Interviewer: The target is H/ACA ribonucleoprotein complex subunit 2 from Trypanosoma cruzi: MTAEISEKAFPLAGDRLTQTILDLVQEASNAKMIKKGANEATKALNRGIADLIVLAGDTNPIEILLHLPLLCEDKNVPYVFVPSKTALGRAAQVSRNAVALAILQSENSPVSAKVQAVKLEIERLL

The starting antibody Fv, numbered sequentially along each chain, is: VH: EVQLVESGGGLVQPGGSLRLSCAASGYTSSPYIIHWVRQAPGKGLEWVGMIISRRGIIRFNPNFKDRFTISADTSKNTAYLQMNSLRAEDTAVYYCATTRAGSPVLAYWGQGTLVTVSS VL: DIQMTQSPSSLSASVGDRVTITCKSSQSLSYDGGGETYLAWYQQKPGKAPKLLIYWADKLQSGVPSRFSGSGSGTDFTLTISSLQPEDFATYYCQQYYSKPWTFGQGTKVEIK

In silico complex, binder last:
């Protein structure tokens, strides 16, 4: 185990939910429904177009992400940490790590239905 | 090593109040999430509630919401359980407990503090 | 509230025996669509705080001996000790964390003959 997950990475998805989230991220990326990076996620939240925020719990230093949970709470947008920035990067279809991304709002898409299912599981972690 | 230490237990009369403390040591920072769990003598475990200290999020077992409150002082790495209008059935060992990274449930527990509510 | 019922309430067994404790929840602890199962097991020895053994129904906590295992899904769960050791004398609790308030089973006391 080469990377440590921060104790501040809360809520953290378990292994099975993590796979569901990573699959969802890939589907959203294929549909061009994501914004990659902490800055882009912040913009999406401020613009009211973010539906779900995904963060990587092994980000070092984790403090570069910690404004995002607070902003999500202010904007009433669900958020969750996955264990690995490498895995998140692969799901988001980038050549490097991804530490944060936003899945965007969409009407009547399979992505939106899966986002709703993930939101319900996130609520149980709180 | 991470340690949680409860204090503030003791003997109190029915209708009285008591504040329990949960101090964290061995962390480089305050515990992120603190839960309170109680156990009456010879009985099972009962979840009382939780606080996410840096986010101010509090969840309570509804059985206690009118009589107990949870708070934290981040400068002291300490969480508190304020218990009011105590009853004989509140007699129990009170534990604080916390999560660790990668575990969504209570991986670290204090040793408990006994609260006895009796005339 | 989700009710958690354990059986048996107590049992006696010899060192080396395989021990099985069951736990039943009043509703499913898994979300539809293949999410996690929100079930944990704890061990408590007299005069001590509980110790986490298993979470996500079947994931062994770091430092817990491999003779402990968990299984189950939906509403029916099992803790197994494959070869009981003298130090396994304790009370065992299941716990759901699917919804608040979190609730525990009433406990199963394991006695070593």
């Amino acid at each position: 185990m080469t990377a440590e997950i921060s104790e501040k990475a809360f809520p953290l998805a378990g292994d099975r939910l993590t796979q569901t989230i990573l699959d969802l991220v890939q589907e959203a990326s294929n549909a061009k429904m994501i914004k990659k990076g902490a800055n882009e996620a912040t913009k999406a939240l401020n613009r009211g177009i973010a539906d779900l925020i995904v963060l990587a719990g092994d980000t070092n230093p984790i403090e570069i992400l910690l404004h995002l949970p607070l902003l999500c709470e202010d904007k009433n947008v669900p958020y969750v940490f996955v264990p690995s920035k490498t895995a998140l990067g692969r799901a988001a279809q980038v050549s490097r790590n991804a530490v944060a991304l936003a899945i965007l709002q969409s009407e009547n898409s399979p992505v939106s239905a899966k986002v709703q299912a993930v939101k319900l599981e996130i609520e149980r972690l709180l | 090593e991470v340690q949680l230490v409860e204090s503030g237990g003791g003997l109190v009369q029915p209708g009285g109040s008591l504040r329990l403390s949960c101090a964290a040591s061995g962390y480089t920072s305050s515990p992120y999430i603190i839960h309170w769990v109680r156990q009456a003598p010879g009985k099972g475990l009962e979840w009382v509630g939780m606080i996410i200290s840096r986010r101010g999020i509090i969840r309570f077992n509804p059985n206690f919401k009118d009589r107990f409150t949870i708070s934290a002082d981040t400068s002291k790495n300490t969480a508190y359980l304020q218990m009011n209008s105590l009853r004989a059935e509140d007699t129990a060992v009170y534990y604080c407990a916390t999560t660790r990274a990668g575990s969504p449930v209570l991986a670290y527990w204090g040793q408990g503090t006994l609260v006895t509510v009796s005339s | 509230d989700i009710q958690m019922t354990q059986s048996p309430s107590s049992l006696s067994a010899s060192v080396g025996d395989r021990v099985t404790i069951t736990c039943k929840s009043s509703q499913s602890l898994s979300y539809d669509g293949g999410g996690e199962t929100y079930l944990a097991w704890y061990q408590q020895k007299p005069g001590k705080a509980p110790k986490l053994l298993i979470y996500w129904a079947d994931k062994l906590q770091s430092g817990v001996p491999s003779r402990f295992s968990g299984s189950g899904s939906g509403t029916d769960f099992t803790l197994t000790i494959s070869s009981l050791q003298p130090e396994d004398f304790a009370t065992y609790y299941c716990q759901q964390y699917y919804s608040k308030p979190w609730t525990f089973g009433q406990g199963t006391k394991v006695e070593i003959k």

Designer: All structures and binding outcomes here are computed rather than measured.

Interviewer: What does heavy-chain Tyr32His with light-chain Gly34Asp do?

Designer: Tyr32 rests against target Phe10, while Gly34 grazes target Arg16. Predicted affinity falls sharply. No reliable pose emerges, so neither replacement can be singled out, and the starting design remains the reference.

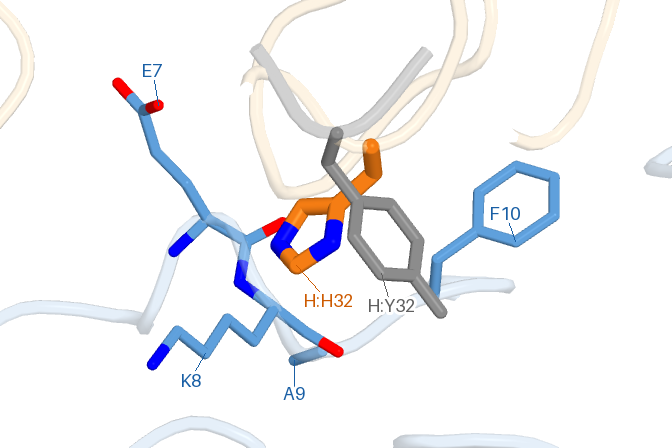
Heavy-chain Tyr32His overlaid on the earlier pose near target Glu7 and Phe10, with the old side chain gray, the new orange and target residues blue. In every panel, a dashed line is a polar contact in that particular model; the discussion ignores those that don't recur across predictions.

Interviewer: And light-chain Tyr38Ser/Tyr98Phe?

Designer: Tyr38 hydrogen-bonds to target Glu121, Tyr98 to target Arg124, and both lean on that arginine. The variant underperforms badly in silico, with no dependable pose. Losing a ring and a hydroxyl together may leave this stretch of target helix poorly held.

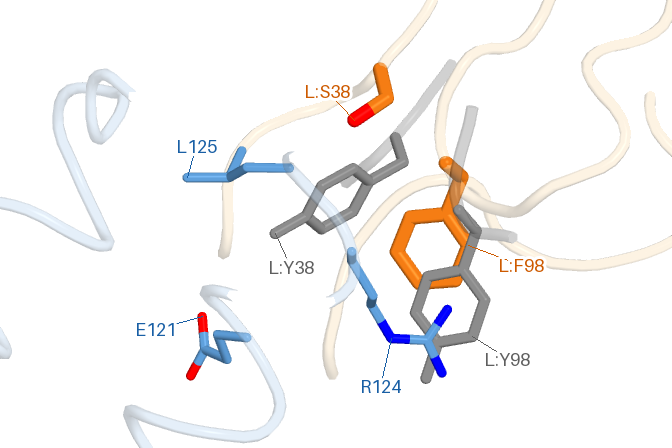
Light-chain Tyr38Ser/Tyr98Phe beside target Glu121, Arg124 and Leu125.

Interviewer: What about heavy-chain Tyr32Asn with light-chain Gly34Asp?

Designer: These again replace the ring on target Phe10 and the glycine near target Arg16. The pair is predicted to impair binding severely, leaving the pose uncertain. Asp34 is common to both such variants, which makes it a suspect, perhaps because it adds negative charge near light-chain Glu36.

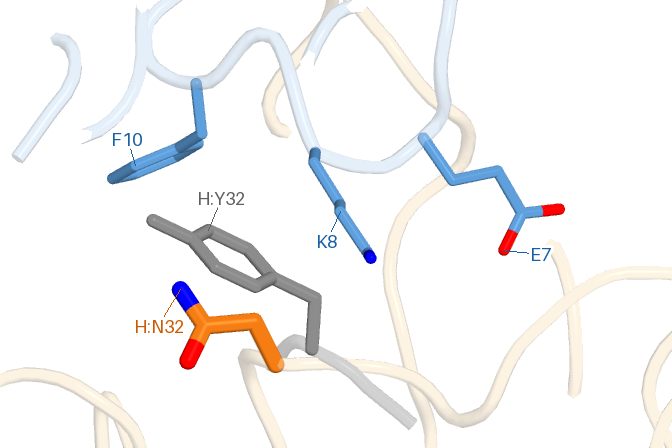
Heavy-chain Tyr32Asn overlaid on the earlier pose near target Glu7, Lys8 and Phe10.

Interviewer: How does light-chain Tyr38Lys/Tyr97Gln fare?

Designer: Tyr38 engages target Glu121 and Arg124, and Tyr97 just brushes the latter. Predicted affinity falls steeply, and the model finds no convincing placement. Lysine could pair with the glutamate, but may be a poor substitute for a ring beside a positively charged arginine.

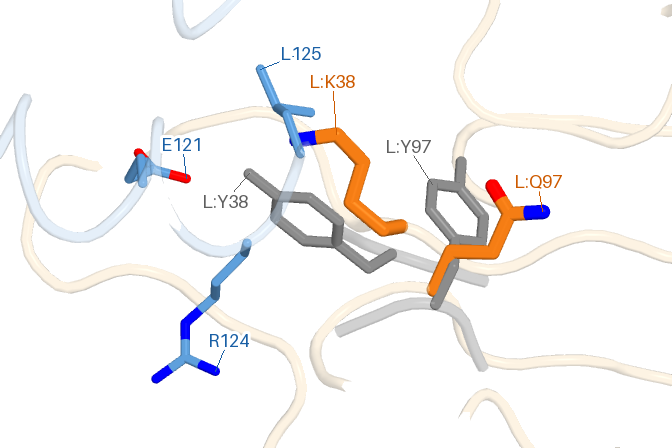
Light-chain Tyr38Lys/Tyr97Gln overlaid on the earlier pose near target Glu121 and Arg124.

Interviewer: What happens with light-chain Gly34Leu/Glu36Asp?

Designer: Gly34 hardly reaches target Arg16. Glu36 lies against target Gly14 and Arg16, hydrogen-bonding to the backbone of Asp15, Arg16 and Leu17. This variant outperforms by a wide margin in silico and becomes the reference.

Asp36 keeps those contacts, and the Leu34 backbone hydrogen-bonds to target Arg16. Heavy-chain Pro31 takes over from Tyr32 on target Phe10, and heavy-chain Ile52 and Ile57 reach target Leu126, though light-chain Asp58 loses its salt bridge to Arg16. Replacing a flexible glycine may steady the loop.

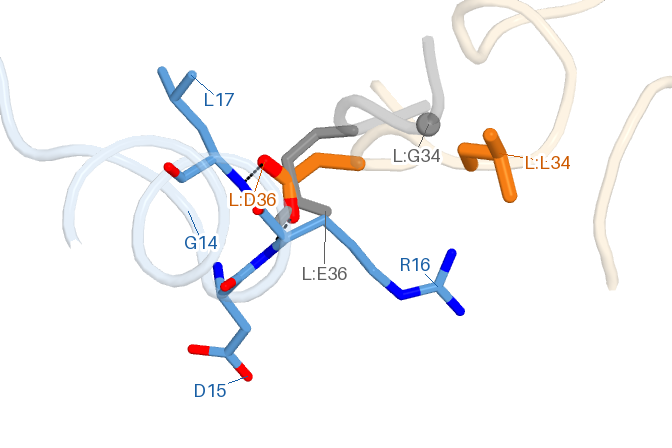
Light-chain Gly34Leu/Glu36Asp beside target Gly14, Asp15, Arg16 and Leu17.

Interviewer: And heavy-chain Arg100Pro with light-chain Tyr98Phe?

Designer: Arg100 forms a salt bridge with target Glu7, and Tyr98 holds target Arg124. The combination is predicted to impair binding greatly, with no trustworthy pose. Proline removes a charge and constrains the loop, but this is also another large loss involving Phe98, so the missing hydroxyl may matter.

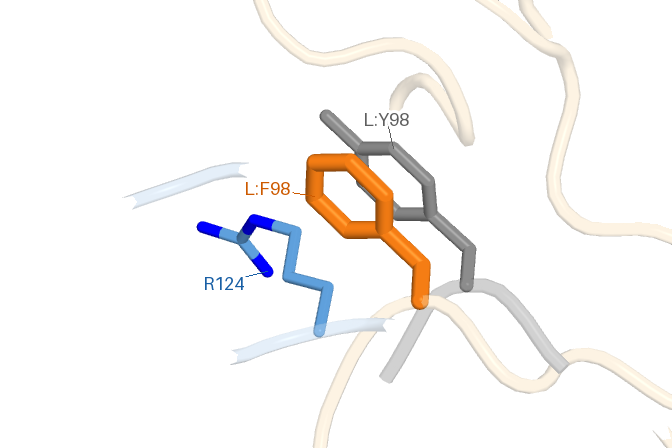
Light-chain Tyr98Phe beside target Arg124.

Interviewer: What comes of heavy-chain Arg54Ser with light-chain Asp36Glu?

Designer: Arg54 touches target Leu70 and pairs with Glu73, while Asp36 binds the target backbone from Asp15 to Leu17. Predicted affinity is essentially unchanged, so the reference stands. Ser54 makes no lasting contact, Glu36 keeps the backbone bonds, and light-chain Tyr38 gains contacts with target Glu121. Either acid seems to suit position 36, hinting that Leu34 contributed the earlier gain.

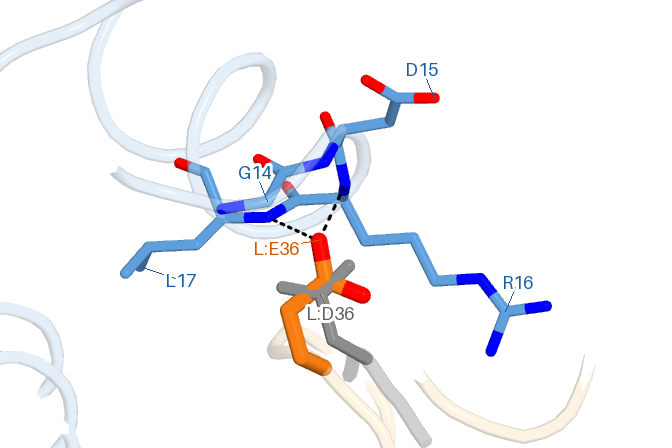
Light-chain Asp36Glu beside target Gly14, Asp15, Arg16 and Leu17.

Interviewer: What about heavy-chain Tyr32His/Gly102Tyr?

Designer: Tyr32 now has no stable partner, and Gly102 skims target Ala9 and Leu12. Predicted affinity rises, giving a new reference. His32 hydrogen-bonds to the backbone of target Glu7 and sits against Phe10, while Tyr102 meets target Leu12. Heavy-chain Ile57 loses target Leu126. Either replacement could help, and histidine's showing here strengthens the suspicion against light-chain Asp34.

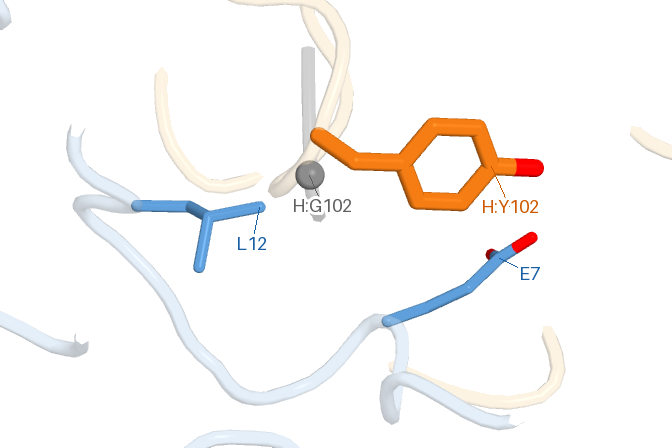
Heavy-chain Gly102Tyr near target Glu7 and Leu12.

Interviewer: How about heavy-chain His32Phe/Ala101Arg?

Designer: His32 contacts target Glu7 and Phe10, and Ala101 rests on Glu7. The variant performs about equally in silico, and the reference stays. Phe32 loses both contacts, while Arg101 lies against Glu7 without forming a salt bridge. The histidine's bond may be dispensable, or the arginine may compensate.

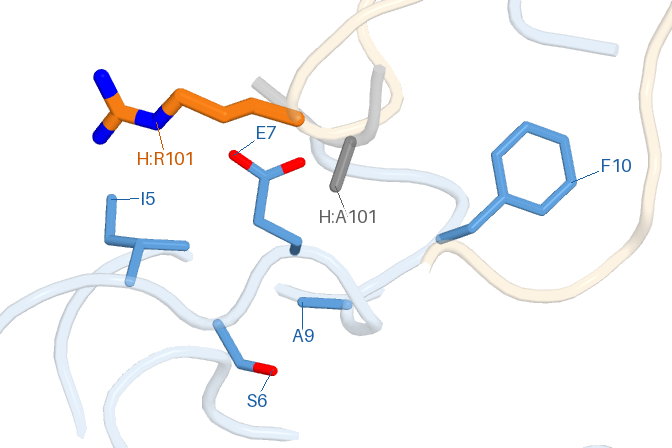
Heavy-chain Ala101Arg near target Ile5, Glu7 and Phe10.

Interviewer: And heavy-chain Ser53Val/Tyr102Ser?

Designer: Ser53 has no consistent target contact, while Tyr102 leans on target Leu12. The pair is predicted to improve binding and is carried forward as the reference. Val53 still has no steady partner and Ser102 only grazes Leu12, but heavy-chain Ala101 gains a backbone-to-backbone hydrogen bond with that leucine. A smaller neighbor may let the loop settle, though valine could also act indirectly.

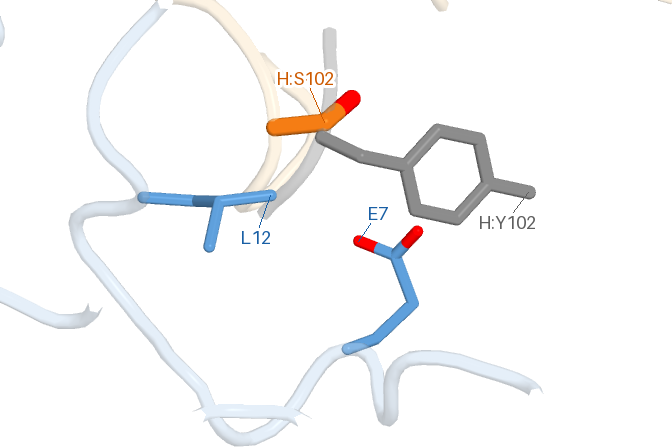
Heavy-chain Tyr102Ser near target Glu7 and Leu12.

Interviewer: What does heavy-chain Arg100Asn with light-chain Trp56Ser do?

Designer: Arg100 pairs with target Glu7, and Trp56 covers target Gly14 and Leu125. Predicted affinity falls. Asn100 scarcely reaches Glu7, Ser56 has no steady contact, and heavy-chain Ala101 loses target Phe10 and Leu12. New contacts from light-chain Leu34 to target Thr20 and Asp36 to target Gly14 apparently cannot offset losing both a charge pair and a broad hydrophobic surface.

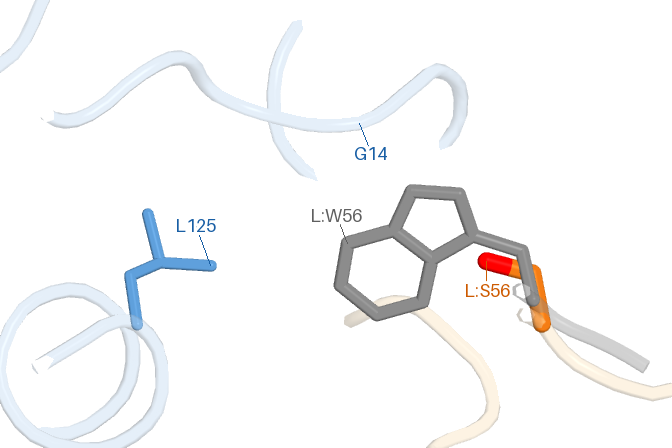
Light-chain Trp56Ser near target Gly14 and Leu125.

Interviewer: What about light-chain Tyr31Val/Tyr38Phe?

Designer: Tyr31 rests on target Glu121, while Tyr38 hydrogen-bonds to it and lies against Arg124. Predicted binding holds about level, leaving the reference in place. Val31 still touches Glu121, and Phe38 gives up the hydrogen bond but contacts target Arg124 and Leu125. Alongside the serine and lysine variants, this suggests the ring at 38 matters more than its hydroxyl.

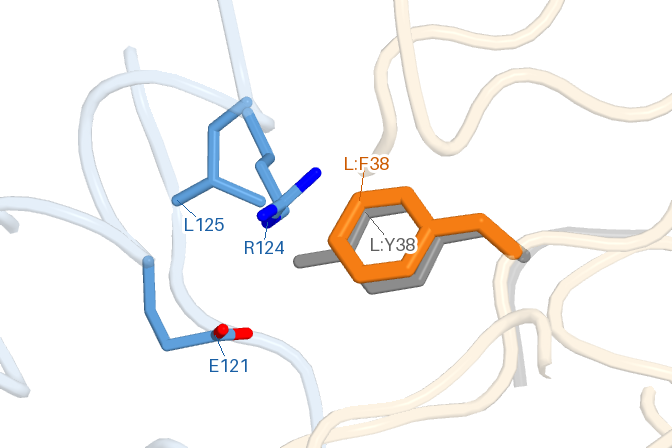
Light-chain Tyr38Phe beside target Glu121, Arg124 and Leu125.

Interviewer: And light-chain Tyr31Phe/Asp36Arg?

Designer: Tyr31 touches target Glu121, and Asp36 binds the backbone of target Asp15, Arg16 and Leu17. The variant underperforms heavily in silico and yields no reliable pose. Since position 31 appears to tolerate valine, Arg36 is the likelier cause: it cannot accept hydrogen bonds from backbone amides as a carboxylate does, and it brings positive charge toward Arg16.

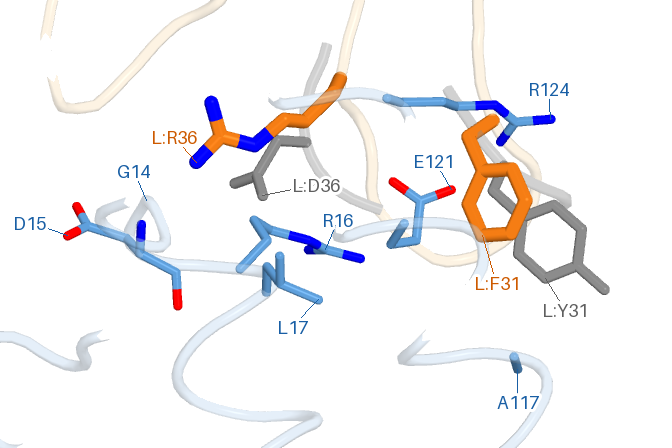
Light-chain Tyr31Phe/Asp36Arg near target Asp15, Arg16, Leu17 and Glu121.

Interviewer: How does heavy-chain Thr28Trp/Arg54Phe fare?

Designer: Thr28 brushes target Lys8, and Arg54 contacts target Leu70 and Glu73. These replacements are predicted to impair binding. Neither ring finds a stable partner, and heavy-chain His32 loses its bond to target Glu7, although heavy-chain Arg55 picks up a salt bridge with Glu73. As serine at 54 seemed tolerable, added bulk may matter more than lost charge.

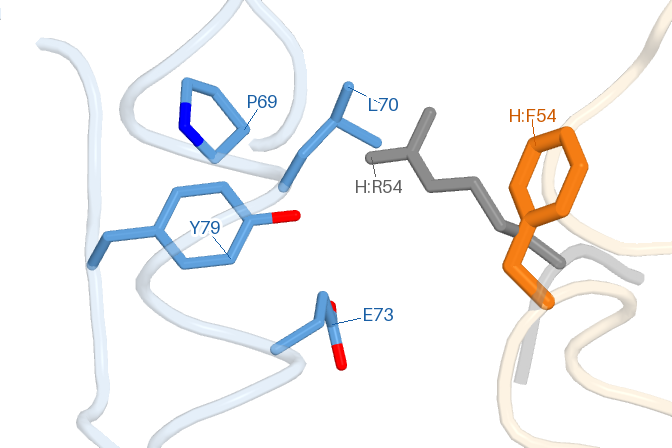
Heavy-chain Arg54Phe near target Pro69, Leu70, Glu73 and Tyr79.

Interviewer: Which design is best overall?

Designer: The one carrying heavy-chain Tyr32His/Ser53Val/Gly102Ser and light-chain Gly34Leu/Glu36Asp. It far outperforms the start in silico, with a confidently modelled interface: VH: EVQLVESGGGLVQPGGSLRLSCAASGYTSSPHIIHWVRQAPGKGLEWVGMIIVRRGIIRFNPNFKDRFTISADTSKNTAYLQMNSLRAEDTAVYYCATTRASSPVLAYWGQGTLVTVSS VL: DIQMTQSPSSLSASVGDRVTITCKSSQSLSYDGLGDTYLAWYQQKPGKAPKLLIYWADKLQSGVPSRFSGSGSGTDFTLTISSLQPEDFATYYCQQYYSKPWTFGQGTKVEIK

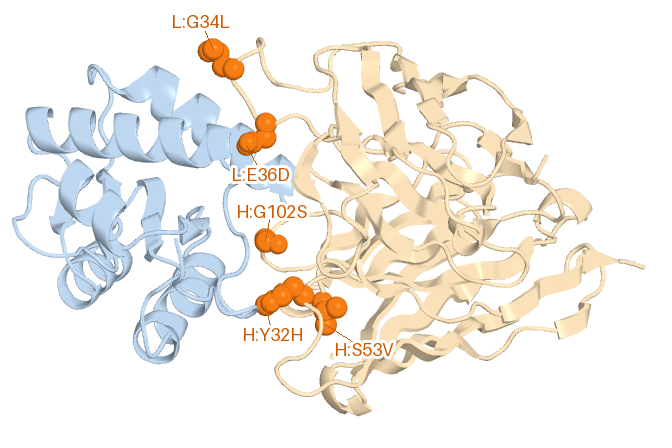
The whole final complex, with the target pale blue, the binder pale orange and side chains differing from the start as orange spheres.

Interviewer: What does this target want from a binder?

Designer: On the light chain, the predictions favor an acid at 36 for the target backbone from Asp15 to Leu17, with leucine at 34. They favor an aromatic ring at 38 and tyrosine at 98 around target Arg124, and tryptophan at 56 over target Gly14 and Leu125.

On the heavy chain, they favor arginine at 100 for target Glu7, histidine at 32 near target Phe10, and serine at 102 paired with valine at 53.

They disfavor light-chain Asp34, Arg36, Phe98, Ser56 and nonaromatic residues at 38, along with losing heavy-chain Arg100 or adding bulky rings at heavy-chain 28 and 54. Because every replacement comes paired with another, these individual preferences remain inferences.